A glutamine on one of the target's helices offers its amide to an antibody, as both donor and acceptor of hydrogen bonds. The target was a DUF4936 family protein from Burkholderiales, possibly a single domain of it. All structures here were computed, and so was every gain or loss in binding, with no measurement to confirm them.

The target sequence: MTDLYIYYRVPAGQAGALASKVRAMQAALGGGQLKRRPGEKDGLQTWMEVYASVTDDFPARLDRAAEEAGLQQHIDGLRHTEVFTDFN

The starting antibody Fv: VH: QVQLQQPGAELVRPGASVKLSCKASGYTFTDNNINWFKQRPDQGLEWIGRINTLTLVVHYNQKFKDKAILTVDRSSSTAYMQLSSLTSEDSAVYYCTRNIGKGSSSGAMDYWGQGTSVTVSS VL: DVVMTQTPLSLPVSLGDQASISCRSSQTVGSYYSNSLLHWYLQKPGQSPKLLIYKVSNLASGVPDRFSGSGSGTDFTLKISRVEAEDLGVYFCSQVTDYSTTFGGGTKLEIK

A model of the two together, with the target as the first chain:
């Protein structure tokens, strides 16, 4: 079982527009969670998208969906990916 | 078709300033960041900075923070880089580029301008 | 600061040869999913750079399959299975972080 975590920083003024786009994207992909670190630093919030038990093709589907949703211009820096598997 | 149009050459005097243009066409200008690079034959490609064409946030290479100012005019889909206090060390080809796709996390640059050759003559 | 070191600086070849170009980073290159944000560009004489390969091994549009890329962490390789005249020029690797892009010094692929 592979879990996918995507995190990035968001200028506070972009948060509303980006949240709408991420929620719509996640609905079209069939699910996911969107979380935010409490507070902000230097006008930036840290967000995390969580996708549990993804298929092998899901990262490619997510990358295309994120591009189509136009997320990059609302994000400061890159979308960072972490991959985790069950401990057993 | 995506294009980033730059003037071919600029001749400038030491101590002056120059404002280089990069006119984008063939795509929605606010969908992609614009980067600027300096190329000299002996030093390869140096990243100067990147401007977010939607939010206008700029990130600079620290080396160029007091040398370059990045701006955009969204109404004309044009990015600008102003270089100040020019010396012979500023003689180079300067490229503008865009990052690939919107929402992509790769940071690759799929389109490059043809470059502006800046010559600082004494 | 990340330093990208390419070897060799100059690679003389005959047409039809296999070519191999190395790129080494001073720090682990950041990744997206399992692919490092390491890209390759070709600059032909008198032209601007063009994207060849992104995220280590993905061919850019229109790039022939005689080009390939591999590597992870700090060590990356570009290979050309059979060099053609249109492949001559300077190859650059690059890495991307949140707020910067760093290029290697380049490898000139030229005819013996």
């Amino acid at each position: 079982m592979t879990d996918l975590y995507i995190y990035y920083r968001v200028p506070a003024g972009q948060a509303g527009a980006l949240a709408s786009k991420v929620r719509a994207m996640q609905a079209a992909l069939g699910g996911g969670q969107l979380k935010r670190r409490p507070g902000e630093k230097d006008g930036l919030q840290t967000w995390m998208e969580v996708y549990a038990s993804v298929t092998d093709d899901f990262p490619a589907r997510l990358d295309r969906a994120a591009e189509e949703a136009g997320l990059q211009q609302h994000i400061d820096g890159l979308r960072h990916t972490e991959v985790f598997t069950d401990f057993n | 078709q995506v294009q980033l149009q730059q003037p071919g050459a600029e001749l400038v005097r030491p101590g002056a300033s120059v404002k280089l243009s990069c006119k984008a066409s063939g795509y929605t200008f606010t969908d992609n960041n614009i980067n600027w690079f300096k190329q000299r034959p002996d030093q390869g490609l140096e990243w100067i900075g990147r401007i977010n064409t939607l939010t206008l946030v700029v990130h600079y290479n620290q080396k160029f923070k007091d040398k370059a100012i990045l701006t955009v005019d969204r109404s004309s889909s044009t990015a600008y880089m102003q270089l100040s206090s020019l010396t012979s060390e500023d003689s180079a080809v300067y490229y503008c580029t865009r990052n690939i796709g919107k929402g992509s996390s790769s940071g690759a640059m799929d389109y490059w301008g043809q470059g502006t050759s800046v010559t600082v003559s004494s | 600061d990340v330093v990208m070191t390419q070897t060799p600086l100059s690679l003389p070849v005959s047409l039809g040869d296999q070519a191999s170009i190395s790129c080494r980073s001073s720090q682990t290159v950041g990744s997206y999913y399992s692919n490092s944000l390491l890209h390759w560009y070709l600059q032909k004489p008198g032209q601007s750079p063009k994207l060849l390969i992104y995220k280590v091994s993905n061919l850019a549009s229109g790039v022939p399959d005689r080009f390939s890329g591999s590597g992870s962490g700090t060590d990356f390789t570009l290979k050309i299975s059979r060099v053609e005249a249109e492949d001559l020029g300077v190859y650059f690797c690059s890495q991307v972080t949140d707020y910067s892009t760093t290029f290697g010094g380049g490898t000139k692929l030229e005819i013996k």

We'll mark binder residues HC or LC, for heavy or light chain, numbered sequentially along each; unmarked residues are the target's. That glutamine was Gln73, held by HC Thr30, Asn33, Asn52 and Thr53. The light chain reached toward the strands, around Leu4, Arg9 and His80.

We began in CDR-L1 with LC Tyr33 to Phe, and the antibody was predicted to bind better. Tyrosine had rested against Leu4, Pro59 and Val83. Phenylalanine kept those, added Ile6 and Thr81, and hydrogen-bonded to Thr81 through its backbone. Shedding the hydroxyl may have helped the ring settle into this largely hydrophobic patch. This mutant became the current lead.

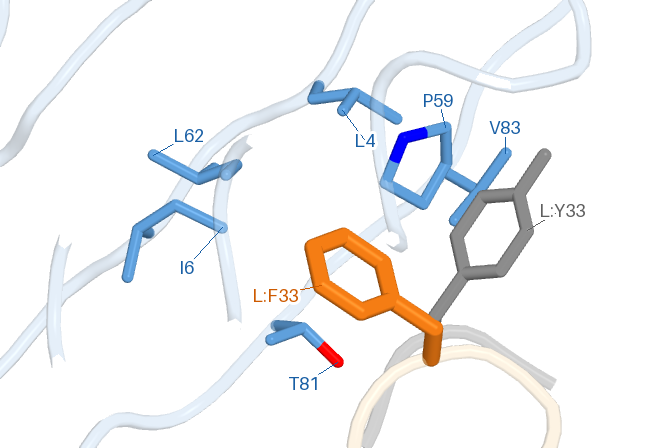
LC Tyr33 (gray) to Phe (orange), with target Leu4, Ile6, Pro59, Leu62, Thr81 and Val83 in blue. Throughout, dashed lines are the polar contacts of just the one model drawn; the discussion ignores those that don't recur across predictions.

For predicted binding, HC Ala108 to Gly, in CDR-H3, was detrimental. Neither residue touched the target steadily, but elsewhere HC Thr53 lost its bond to Gln73 and LC Lys55 its salt bridge to Asp63. Glycine may have loosened the loop, an indirect effect. Alanine stayed.

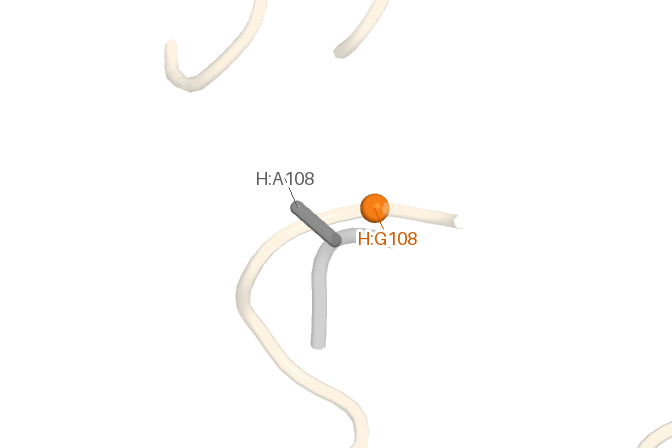
HC Ala108 to Gly, with no target residue near enough to draw.

Swapped into the current lead, HC Gly107 to Phe boosted predicted binding. Glycine had made no lasting contact, whereas the ring lay against Gln72 and Leu78, and LC Leu37 now met Leu78 too. Covering that leucine with nonpolar surface probably helped. We carried both phenylalanines forward.

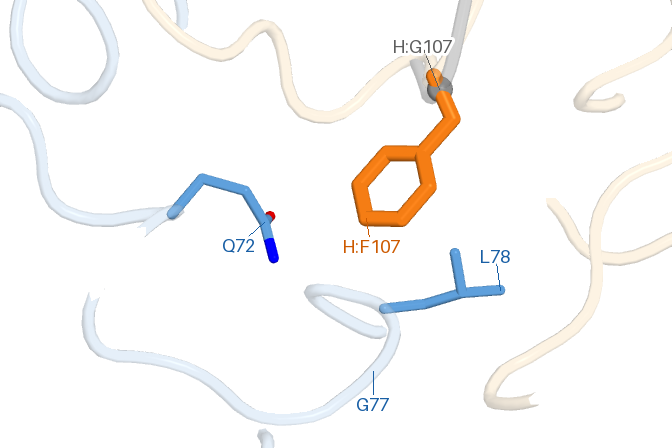
HC Gly107 to Phe, beside Gln72, Gly77 and Leu78.

With HC Thr55 to Asn, in CDR-H2, the antibody was expected to bind about equally well. Both residues leaned on Gln14, and asparagine added a hydrogen bond to the Gln73 backbone. That bond perhaps only replaced one to water, and we kept threonine.

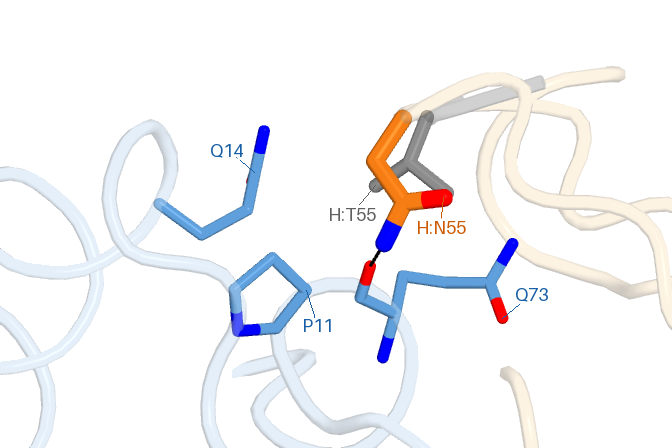
HC Thr55 to Asn, near Pro11, Gln14 and Gln73.

For modelled binding, LC Leu37 to Ile was neutral. Either isomer touched Leu78 from CDR-L1, suggesting that this hydrophobic contact tolerated a shift in branching. Leucine remained.

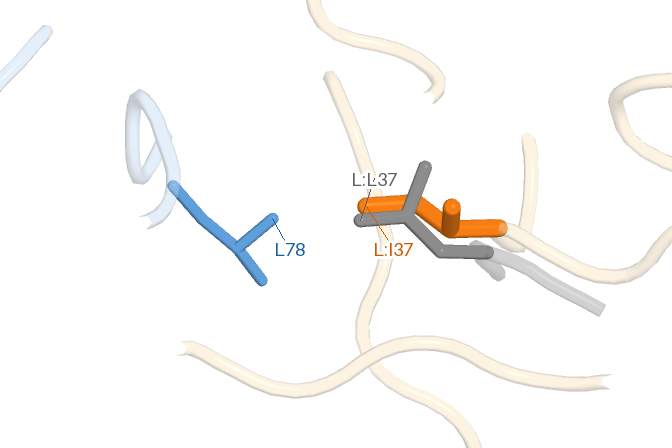
LC Leu37 to Ile, next to Leu78.

Introduced into the current lead, the reversal LC Phe33 to Tyr left predicted binding about the same. Phenylalanine had been contacting Leu4, Ile6, Pro59, Leu62, Asp63 and Thr81; tyrosine retained only Pro59. The contacts don't explain why that cost so little. Phenylalanine stayed, though its earlier advantage may have depended on the rest of the design.

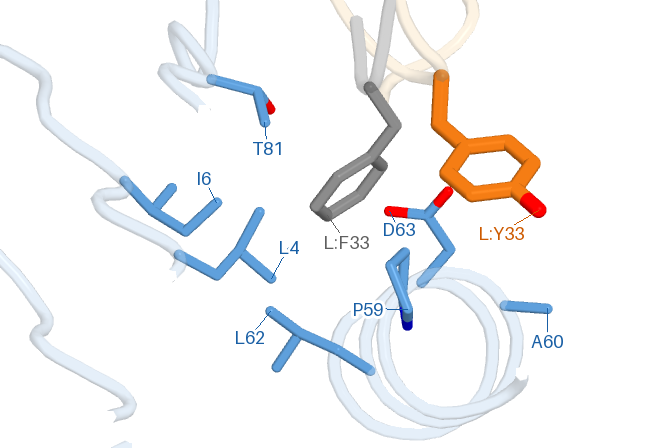
LC Phe33 to Tyr, among Leu4, Ile6, Pro59, Leu62, Asp63 and Thr81.

When we took HC Asn33 to Ser, in CDR-H1, the computed binding was about as good. Serine hydrogen-bonded to Gln73 as asparagine had, while HC Asn52 lost a bond there and LC Tyr99 gained one to Asp76. Either small polar residue seemed adequate, and asparagine stayed.

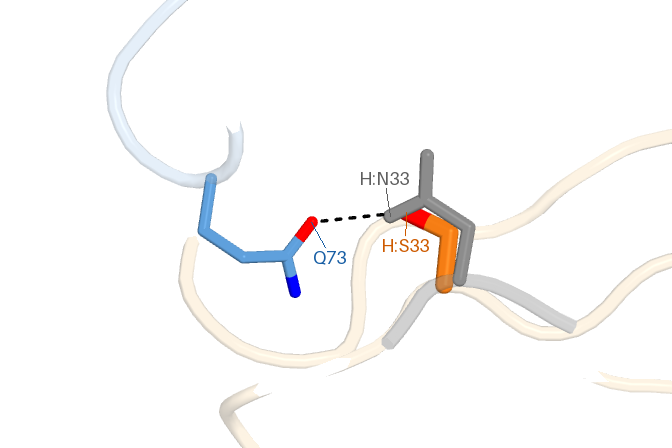
HC Asn33 to Ser, facing Gln73.

In CDR-L3, LC Asp98 to Thr was detrimental to predicted binding. Aspartate had formed a salt bridge with Arg9, hydrogen-bonded to His80 and the Leu78 backbone, and nestled against Gly77. Threonine only grazed this region, and LC Tyr99 lost hold of Arg9. A hydroxyl apparently couldn't replace the carboxylate, so we kept aspartate.

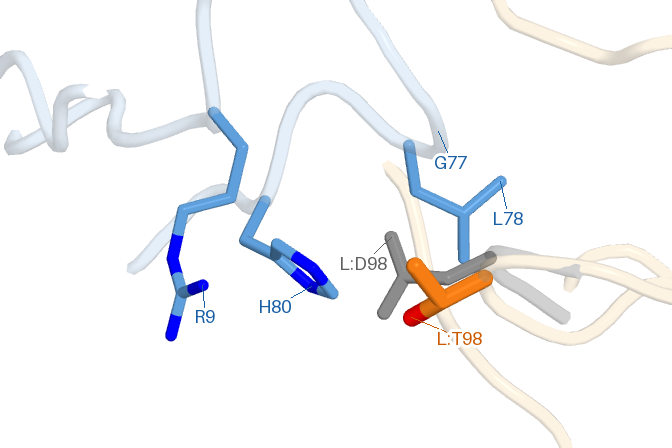
LC Asp98 to Thr, with Arg9, Gly77, Leu78 and His80.

Placed at the same position, LC Asp98 to Leu severely impaired predicted binding. Leucine merely brushed Gly77, Leu78 and His80, and the salt bridge and hydrogen bonds were gone. A wholly nonpolar side chain probably suited these polar partners even less than threonine had. Aspartate remained.

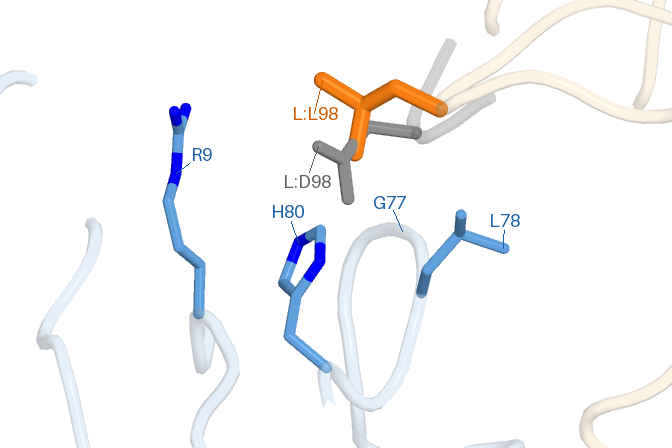
LC Asp98 to Leu, with Arg9, Gly77, Leu78 and His80.

Given HC Lys102 to Arg, in CDR-H3, the antibody was predicted to bind about equally well. Both hydrogen-bonded to Glu67 through their own backbone, and arginine added a bond to the Glu68 backbone. These long, positive residues looked interchangeable here, and we retained lysine.

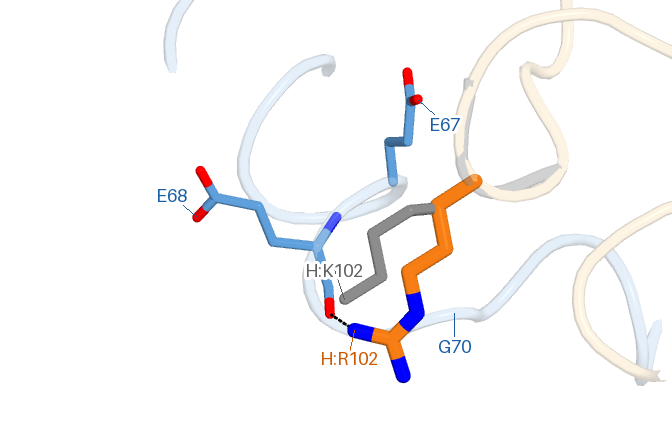
HC Lys102 to Arg, alongside Glu67, Glu68 and Gly70.

For expected binding, LC Tyr99 to Trp, in CDR-L3, was neutral. Tyrosine had both pressed against Arg9 and hydrogen-bonded to it; tryptophan kept only the packing. An aromatic face against arginine may have been enough. Tyrosine stayed.

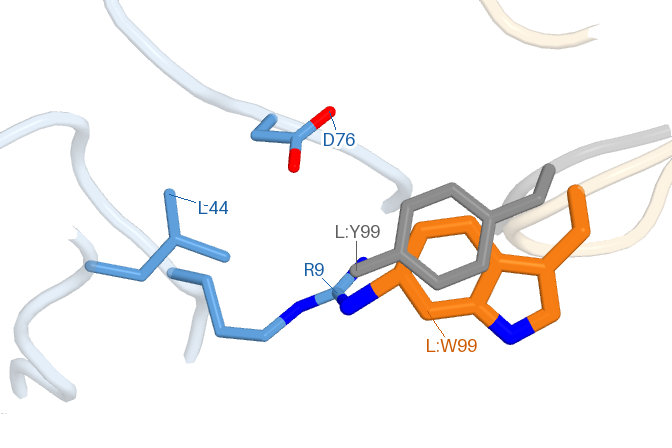
LC Tyr99 to Trp, near Arg9, Leu44 and Asp76.

Built into the current lead, HC Ser105 to Arg sharply weakened predicted binding. Serine had hydrogen-bonded to Gln72 from CDR-H3. Arginine gave that up for salt bridges with Asp63 and Glu67, while LC Asp98 lost its bridge to Arg9 and LC Phe33 its contact with Leu62. The bulky side chain may have won its new partners by shifting the wider interface. We kept serine.

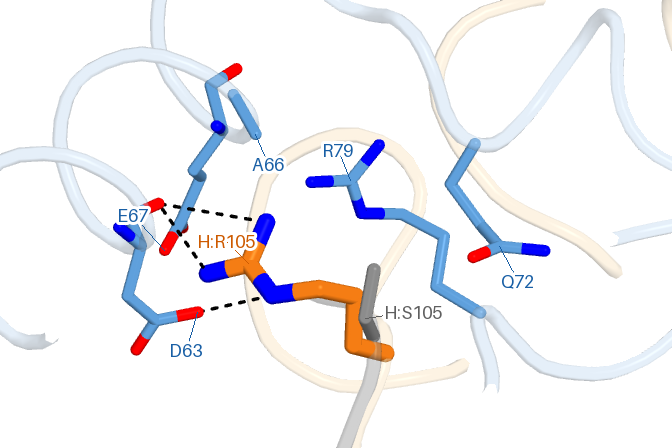
HC Ser105 to Arg, amid Asp63, Glu67, Gln72 and Arg79.

With HC Asn52 to Tyr, in CDR-H2, the antibody was expected to bind worse. Asparagine had hydrogen-bonded to both the side chain and backbone of Gln73. Tyrosine simply lay against that residue, and HC Asn33 lost its bond as well. The ring probably crowded this polar network, and asparagine stayed.

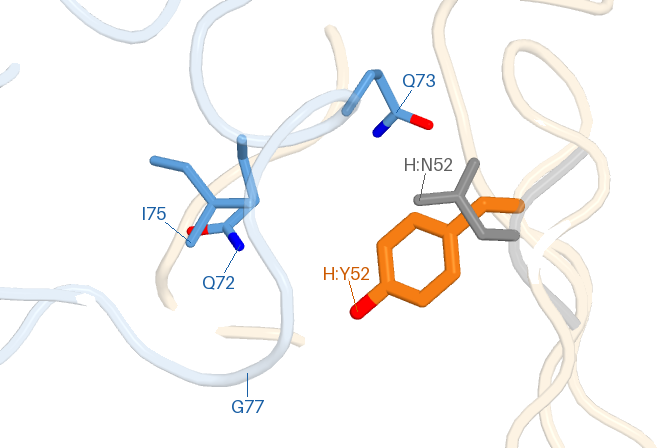
HC Asn52 to Tyr, by Gln72, Gln73, Ile75 and Gly77.

For computed binding, the nearby HC Leu54 to Glu was detrimental. Leucine had covered Gln73 and His74, which glutamate hardly reached. Even polar residues present surfaces for packing, and a carboxylate likely preferred solvent. Leucine remained.

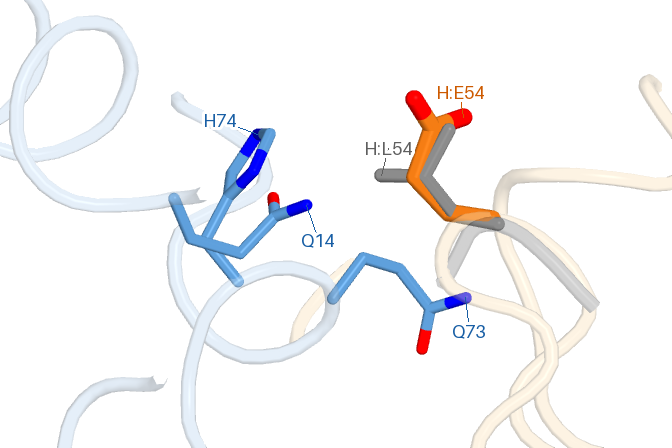
HC Leu54 to Glu, near Gln14, Gln73 and His74.

Swapped into the current lead, HC Lys102 to Asn impaired modelled binding. The backbone bond to Glu67 gave way to contact with Gly70, and LC Tyr32 slipped off Arg79. Since arginine had been tolerated, length or positive charge near the glutamates may have mattered, though neither basic residue showed a salt bridge. Lysine stayed.

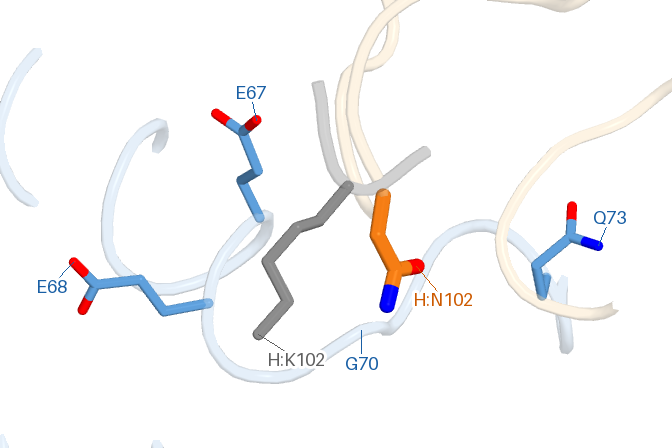
HC Lys102 to Asn, with Glu67, Glu68, Gly70 and Gln73.

When we changed HC Val57 to Lys, in CDR-H2, the antibody was predicted to bind about as well. Valine had only skimmed Asp76, while lysine made a salt bridge with it. But HC Asn52 lost a bond to Gln73 and LC Asp98 its contact with Gly77, perhaps cancelling the gain. We kept valine.

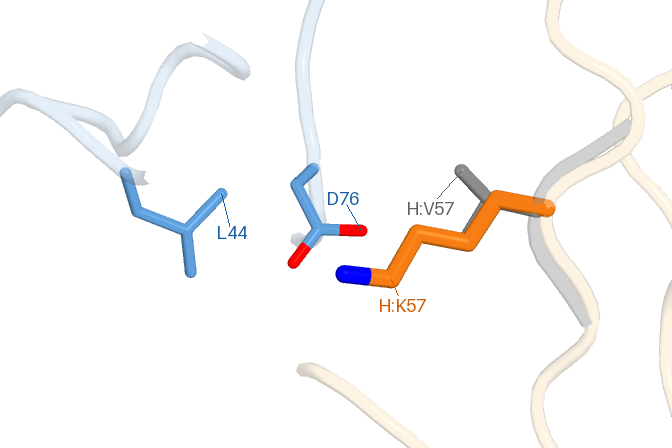
HC Val57 to Lys, beside Leu44 and Asp76.

For predicted binding, LC Ser31 to Lys, in CDR-L1, was neutral. Serine had scarcely touched Arg79 and Thr81, and lysine only grazed Thr81. The position seemed too peripheral to matter much, and serine stayed.

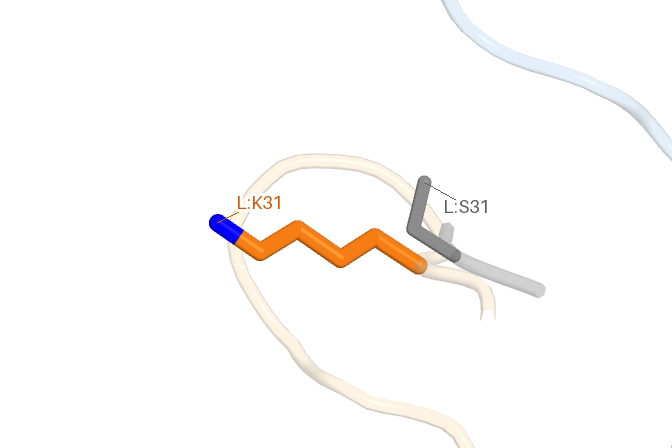
LC Ser31 to Lys, with no target residue close enough to appear.

So the best design carried LC Tyr33 to Phe and HC Gly107 to Phe. It was predicted to bind far better than the starting antibody, with a confidently modelled interface.

Its sequence: VH: QVQLQQPGAELVRPGASVKLSCKASGYTFTDNNINWFKQRPDQGLEWIGRINTLTLVVHYNQKFKDKAILTVDRSSSTAYMQLSSLTSEDSAVYYCTRNIGKGSSSFAMDYWGQGTSVTVSS VL: DVVMTQTPLSLPVSLGDQASISCRSSQTVGSYFSNSLLHWYLQKPGQSPKLLIYKVSNLASGVPDRFSGSGSGTDFTLKISRVEAEDLGVYFCSQVTDYSTTFGGGTKLEIK

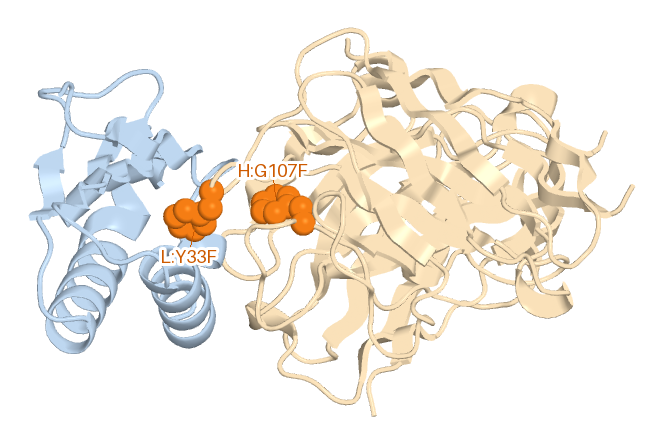
The final complex, with the target pale blue, the binder pale orange and the side chains that differ from the start as orange spheres.

What, then, did this target want? The predictions favored small polar residues around Gln73, with asparagine at HC 52 and asparagine or serine at HC 33, and leucine at HC 54 covering Gln73 and His74. They favored aspartate at LC 98, facing Arg9, His80 and the Leu78 backbone, with an aromatic neighbor at LC 99. Leu78 suited hydrophobic partners, phenylalanine at HC 107 and leucine or isoleucine at LC 37. The patch around Leu4 and Pro59 took an aromatic ring at LC 33, where phenylalanine's edge over tyrosine appeared only in the starting background. In CDR-H3, the models preferred lysine or arginine at HC 102, serine at HC 105 and alanine at HC 108.

The predictions argued against removing the LC 98 carboxylate, putting a large ring at HC 52 or an acid at HC 54, and using asparagine at HC 102, glycine at HC 108 or, especially, arginine at HC 105. New salt bridges brought no predicted gain when they came with the loss of established contacts.